Student: The target is a bacterial toxin: MNSRKLKSFLLTKDADSDLDEIFDYTEGEYGFNQAVKYLSDLDNLFEQLVQNPNLGRERNEIKKGIYSIIENEHIVFYEIHENHILIARVLHGRRDIPKFIK

The starting nanobody is: EVQLVESGGGLVQPGGSLRLSCAASGFVLIIHAMSWVRQAPGKGLEWVATIEGVKGTIDYVDSVKGRFTISRDNAKKSLYLQMNSLRAEDTAVYYCAKILLPYEEIDSRGQGTLVTVSS

The two are predicted to dock like this:
Amino acid sequence: MNSRKLKSFLLTKDADSDLDEIFDYTEGEYGFNQAVKYLSDLDNLFEQLVQNPNLGRERNEIKKGIYSIIENEHIVFYEIHENHILIARVLHGRRDIPKFIK
Amino acid sequence: EVQLVESGGGLVQPGGSLRLSCAASGFVLIIHAMSWVRQAPGKGLEWVATIEGVKGTIDYVDSVKGRFTISRDNAKKSLYLQMNSLRAEDTAVYYCAKILLPYEEIDSRGQGTLVTVSS
């Protein structure tokens, strides 16, 4: 088992687009190098969640089975599945969270 | 909207070289998995190479290792495939593709560019 436990995380189409927005915003405000660093930090967090899915906090009040974890100015919402972590959204912490989670 | 436009194909002799380019727009190139895939006459799509994520992790199909190099340039919004030591079996239409991992499903691809390796 294990070679990848592995090892995987998946991004929803919405989360994929969230990352594009985060990169573009960060690049515009703080430059290319900071945007690369921030996205690298998010990627490292996603890998950590694969290794330890319970690092985040269960948020059943928002959606059953969803978890959240904070990375800098963003909240990563994810689900734990049998063989992978599903990254559902990556939202700025000031957004109206119930509006973006279904 | 995602748009991918390949260029740089042409006719080349065995042992020759070509550099393919892919102009990308509508998404941030360096945070996604990007691949070259190819389709030889009468065959299905074959994966050739992938570069993925800000870390730039690269992988190749065994038949092109040591001969092909995938790369990208965020400033030019472009993906490249440097193809050296070309062989007749490399003849194909080459496509640039944005890939959804880990399923490796093509999310978007361009129209393709034809590479013909022939004496």

Tutor: All structures and binding effects here are predictions from modelled interfaces, not measurements.

Student: Numbering each chain sequentially, is the binder mutant with phenylalanine 27 to lysine and tyrosine 103 to lysine an improvement?

Tutor: Phe27 grazes target Asp20, and Tyr103 rests against target Leu10. The prediction is a step backward. No reliable pose emerges, so lost aromatic packing is only a possible cause.

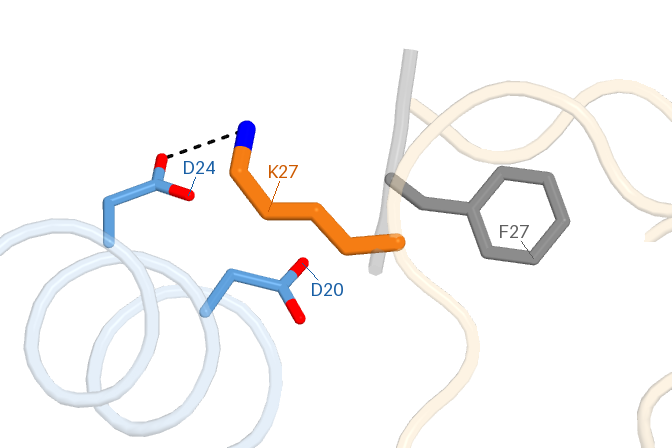
Phenylalanine 27 to lysine near target Asp20 and Asp24, with old side chains gray, new ones orange and target residues blue. Throughout, dashed lines are the polar contacts of just the one model drawn; some don't hold up in repeat predictions, and the text doesn't count them.

Student: How do isoleucine 31 to phenylalanine and leucine 101 to tyrosine affect recognition?

Tutor: Ile31 nestles among target Leu19, Asp20, Phe23 and Leu39, while Leu101 brushes target Leu10. Predicted recognition suffers. The pose is uncertain, but the rings may be too bulky.

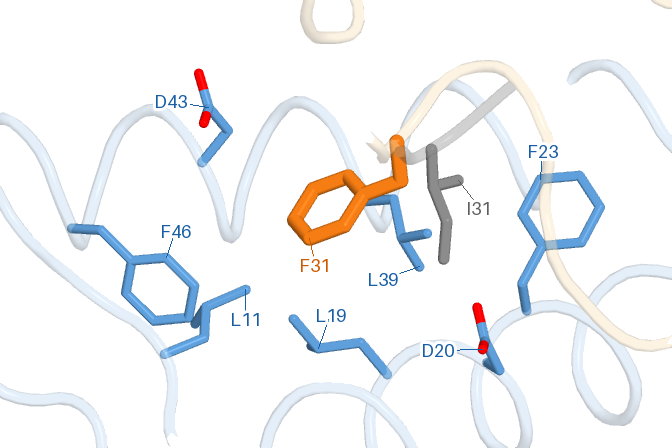
Isoleucine 31 to phenylalanine among target Leu19, Phe23 and Leu39.

Student: True or false: lysine 98 to aspartate weakens binding.

Tutor: Lys98 forms a salt bridge with target Asp16. True, the mutant is predicted to bind less well. Its placement is unclear, but attraction probably turns into repulsion.

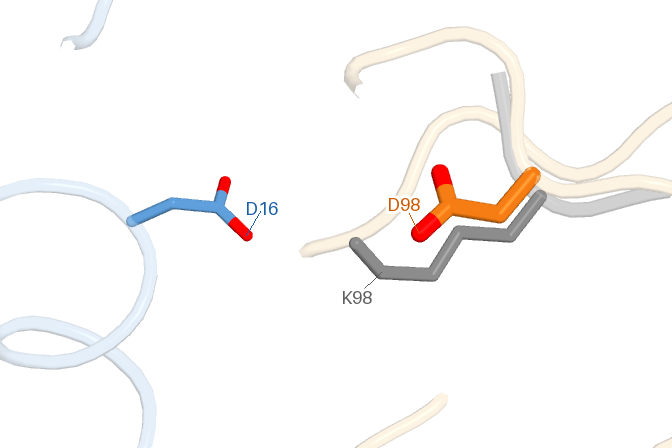
Lysine 98 to aspartate, overlaid on the parent's pose beside target Asp16.

Student: Does valine 54 to isoleucine hold the target more firmly?

Tutor: Val54 lies against target Leu39 and Ser40. Yes, more firmly in the model, making this the new parent. Ile54 keeps both contacts and reaches target Val36, so its extra carbon likely covers the helix better. Binder His32 also gains packing against target Asp16 and Asp20.

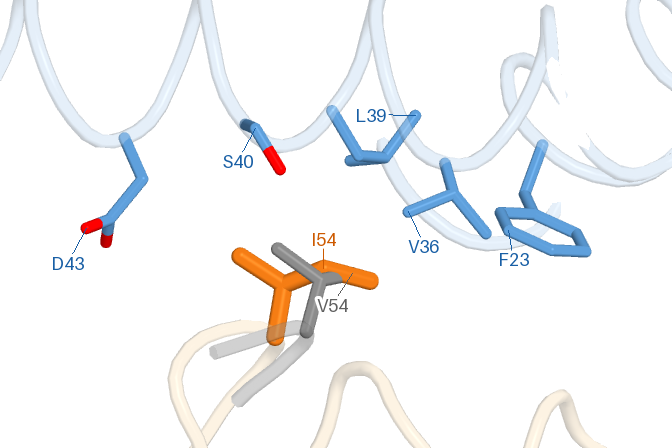
Valine 54 to isoleucine beside target Val36, Leu39 and Ser40.

Student: Is the binder improved by histidine 32 to lysine and proline 102 to tyrosine?

Tutor: His32 hydrogen-bonds to target Asp16 and Asp20, and Pro102 contacts target Leu10 and Leu86. It appears so computationally, and both substitutions carry forward. Lys32 forms salt bridges with both aspartates and a hydrogen bond to Asp16's backbone, while Tyr102 keeps only Leu10. Charge pairing plausibly helps, though neither substitution is isolated.

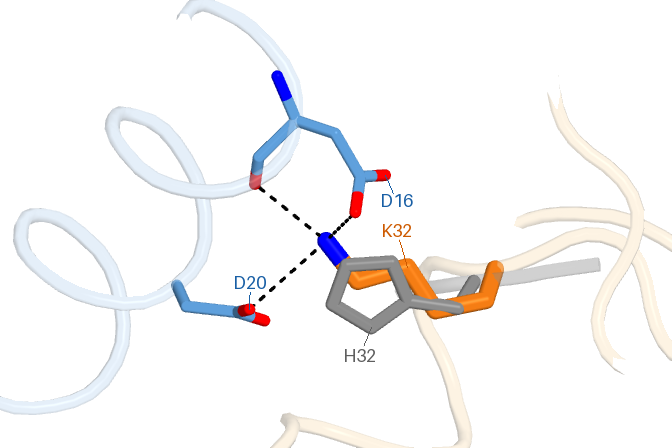
Histidine 32 to lysine beside target Asp16 and Asp20.

Student: Compared with the parent, does binding improve with valine 28 to histidine and tyrosine 103 to glutamate?

Tutor: Val28 touches target Asp20 and Phe23, its backbone hydrogen-bonding to Asp20, and Tyr103 now only skims target Leu10. No, predicted binding declines. His28 adds a hydrogen bond to target Asp24, but Glu103 has no lasting contact and the pose moves. The new bond may not repay that disturbance.

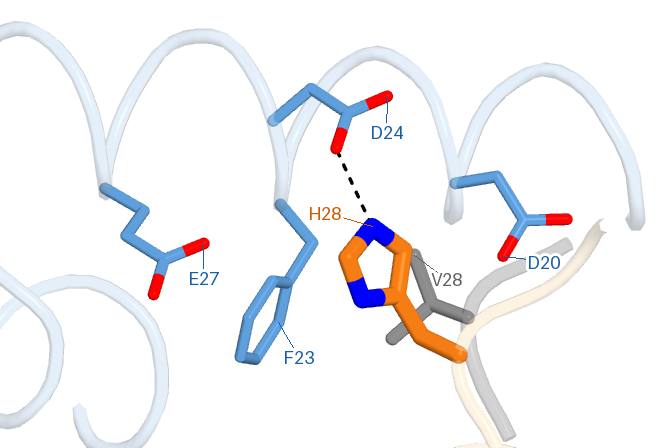
Valine 28 to histidine near target Asp20, Phe23 and Asp24.

Student: Is leucine 101 to arginine with glutamate 104 to serine an improvement?

Tutor: Leu101 lightly touches target Leu10 and Leu11, as Glu104 does target Met1. No, it is predicted to be on par, and the parent stays. Arg101 brushes target Phe9 through Leu11, Ser104 sits free, and binder Leu100 leaves target Asp16. Such faint contacts probably leave little to lose.

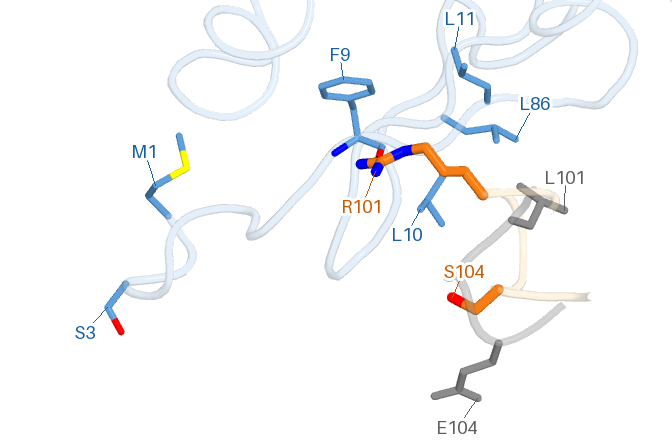
Leucine 101 to arginine and glutamate 104 to serine near target Met1, Leu10 and Leu11.

Student: What do threonine 50 to valine and tyrosine 102 to glycine do for recognition?

Tutor: Thr50 has no regular partner, and Tyr102 leans on target Leu10. Modelled recognition improves, so this becomes the parent. Val50 grazes target Arg4, and Gly102 skims target Leu6, Lys7, Phe9 and Leu10. Binder Trp47 gains packing and a backbone hydrogen bond with target Asn2, while binder Leu101 settles onto target Leu11. Removing the ring may let the loop fit closer, though either substitution could contribute.

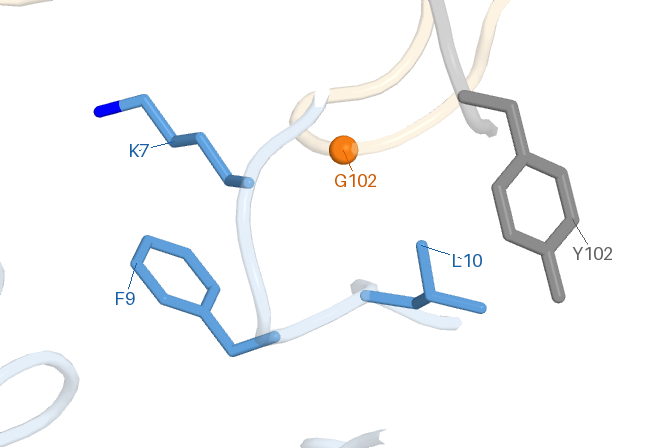
Tyrosine 102 to glycine near target Lys7, Phe9 and Leu10, with the old binder overlaid on the new pose.

Student: True or false: with isoleucine 54 to methionine and leucine 100 to lysine, binding falls short of the parent's.

Tutor: Ile54 covers target Val36, Leu39 and Ser40, and Leu100 meets target Asp16. True, predicted binding is far weaker. Met54 loses Ser40, Lys100 finds no stable partner, and binder Lys55 loses its salt bridge to target Asp43. Backbone hydrogen bonds to target Asn2 and Arg4 also go. The branched side chains may seat the loops better.

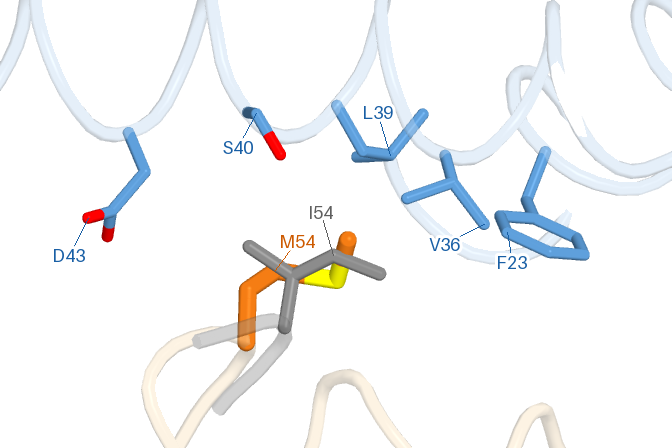
Isoleucine 54 to methionine beside target Val36, Leu39 and Ser40.

Student: Do isoleucine 30 to tryptophan and leucine 100 to valine give a firmer hold?

Tutor: Ile30 sits against target Phe23 and Phe32, and Leu100 against target Asp16. No, the computed hold is much looser. Trp30 trades Phe32 for target Val36, Val100 loses contact, and binder Ile31 leaves Phe23. Tryptophan may be too large, valine too short, or both.

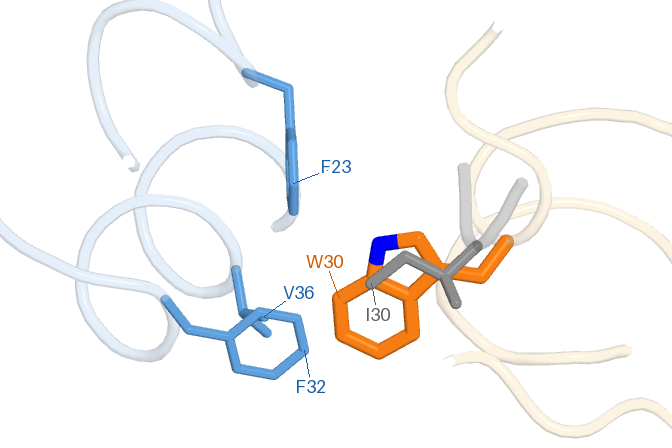
Isoleucine 30 to tryptophan among target Phe23, Phe32 and Val36.

Student: Is the binder improved by glycine 26 to aspartate and glutamate 104 to arginine?

Tutor: Gly26 just reaches target Asp20, and Glu104 rests on target Leu6. It appears not; predicted binding worsens sharply. Asp26 makes no lasting contact, Arg104 only brushes target Met1 and Leu6, and binder Glu52 loses its salt bridge to target Arg4. Repulsion near Asp20 or Arg4 could be responsible.

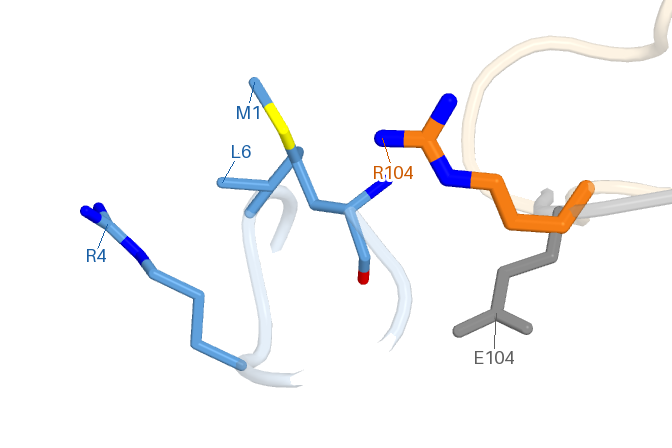
Glutamate 104 to arginine near target Met1, Arg4 and Leu6.

Student: Against the parent, does lysine 55 to threonine with glycine 102 to proline improve binding?

Tutor: Lys55 pairs with target Asp43 and hydrogen-bonds to target Asn44, while Gly102 skims target Leu10 and nearby residues. No, predicted binding is on a par, and neither substitution is kept. Thr55 grazes Asp43, Pro102 disengages, and the binder repositions. New packing of binder Ile54 on Asp43 and binder Leu101 on Leu10 may offset the losses.

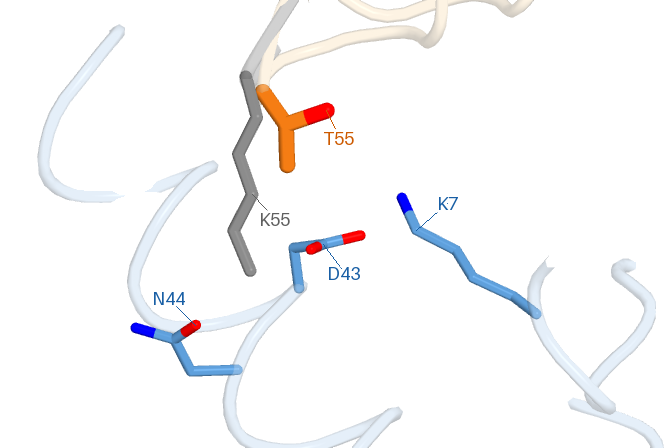
Lysine 55 to threonine near target Lys7, Asp43 and Asn44.

Student: Is the mutant with lysine 32 to histidine and leucine 101 to methionine an improvement?

Tutor: Lys32 bridges target Asp16 and Asp20, and Leu101 contacts target Leu11. No, it is a predicted step backward. His32 offers hydrogen bonds without salt bridges, and Met101 moves to target Phe9. This again suggests that position 32 benefits from positive charge, although methionine may share the blame.

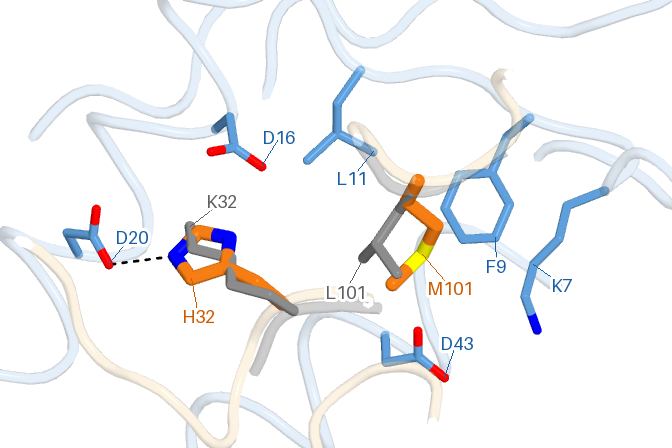
Lysine 32 to histidine and leucine 101 to methionine with target Phe9, Leu11, Asp16 and Asp20.

Student: How does recognition respond to glycine 26 to proline and valine 28 to threonine?

Tutor: Gly26 grazes target Asp20, and Val28 lies against that residue and target Phe23. Predicted recognition suffers greatly, with no dependable pose to inspect. Proline might strain the loop, and threonine's hydroxyl may suit Phe23 poorly.

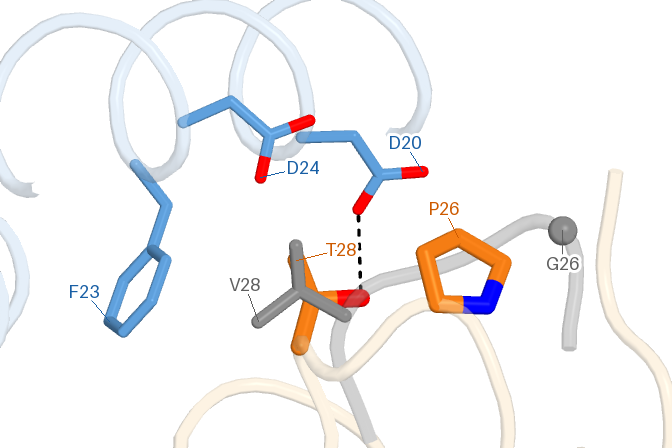
Glycine 26 to proline and valine 28 to threonine near target Asp20, Phe23 and Asp24.

Student: True or false: valine 50 to threonine with isoleucine 99 to leucine weakens binding.

Tutor: Both old residues only brush target Arg4. False; it is expected to bind about as well, and the parent stands. Neither replacement holds a contact, and binder Trp47 releases target Asn2, suggesting that these interactions are dispensable.

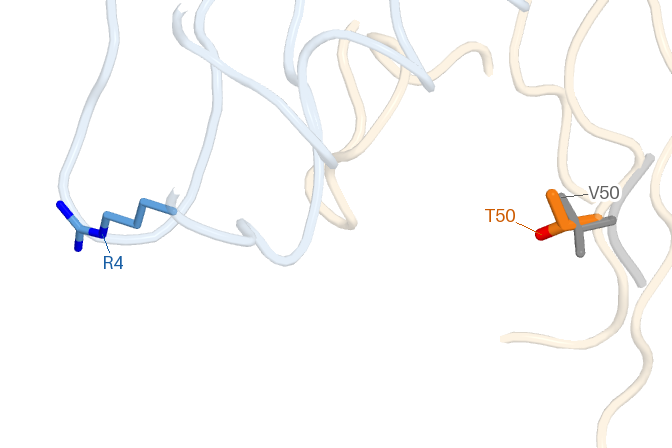
Valine 50 to threonine near target Arg4.

Student: Is the target held more firmly with glutamate 52 to leucine and glycine 102 to proline?

Tutor: Glu52 forms a salt bridge with target Arg4 and touches target Lys7, while Gly102 lightly meets target Leu6, Lys7, Phe9 and Leu10. No, less firmly in the model. Both replacements lose steady contact and the pose changes. Since Pro102 is tolerated alongside Thr55, losing Glu52 is the likelier cause.

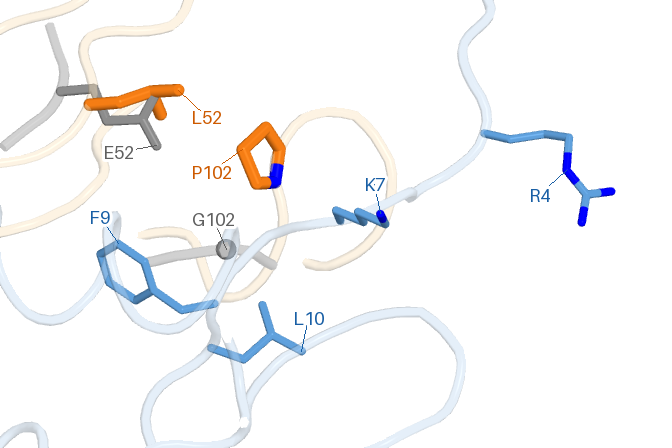
Glutamate 52 to leucine and glycine 102 to proline near target Arg4, Lys7, Phe9 and Leu10.

Student: Which design is best overall?

Tutor: It carries histidine 32 to lysine, threonine 50 to valine, valine 54 to isoleucine and proline 102 to glycine, and is predicted to bind far better than the start: EVQLVESGGGLVQPGGSLRLSCAASGFVLIIKAMSWVRQAPGKGLEWVAVIEGIKGTIDYVDSVKGRFTISRDNAKKSLYLQMNSLRAEDTAVYYCAKILLGYEEIDSRGQGTLVTVSS

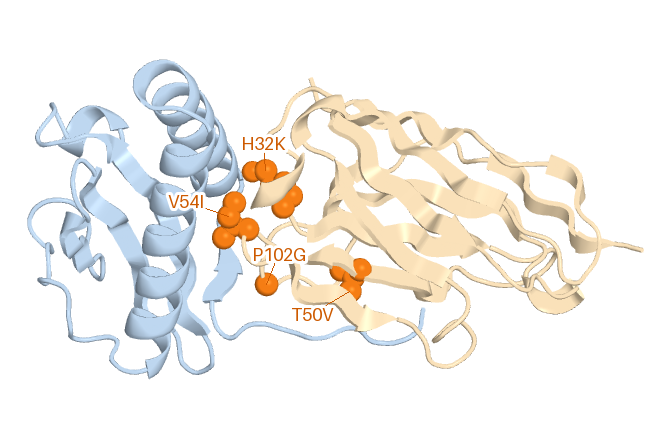
The final complex, with the target pale blue, the binder pale orange and side chains differing from the start as orange spheres.

Student: What does this target want from a binder?

Tutor: The predictions favor complementary charges: binder Lys32 and Lys98 at the target's Asp16 and Asp20 patch, Glu52 facing target Arg4, and Asp107 facing target Lys13. They also favor branched hydrophobic side chains, with binder Val28, Ile30 and Ile31 around target Phe23, Ile54 on target Val36 and Leu39, and Leu100 beside target Asp16. Binder Tyr103 on target Leu10 seems worth keeping, next to a compact residue at 102.

They disfavor an acid at binder position 98. Less certainly, because the evidence comes from paired substitutions, they discourage large rings at 30 or 31, charge at 103, and replacing Gly26 or Leu100.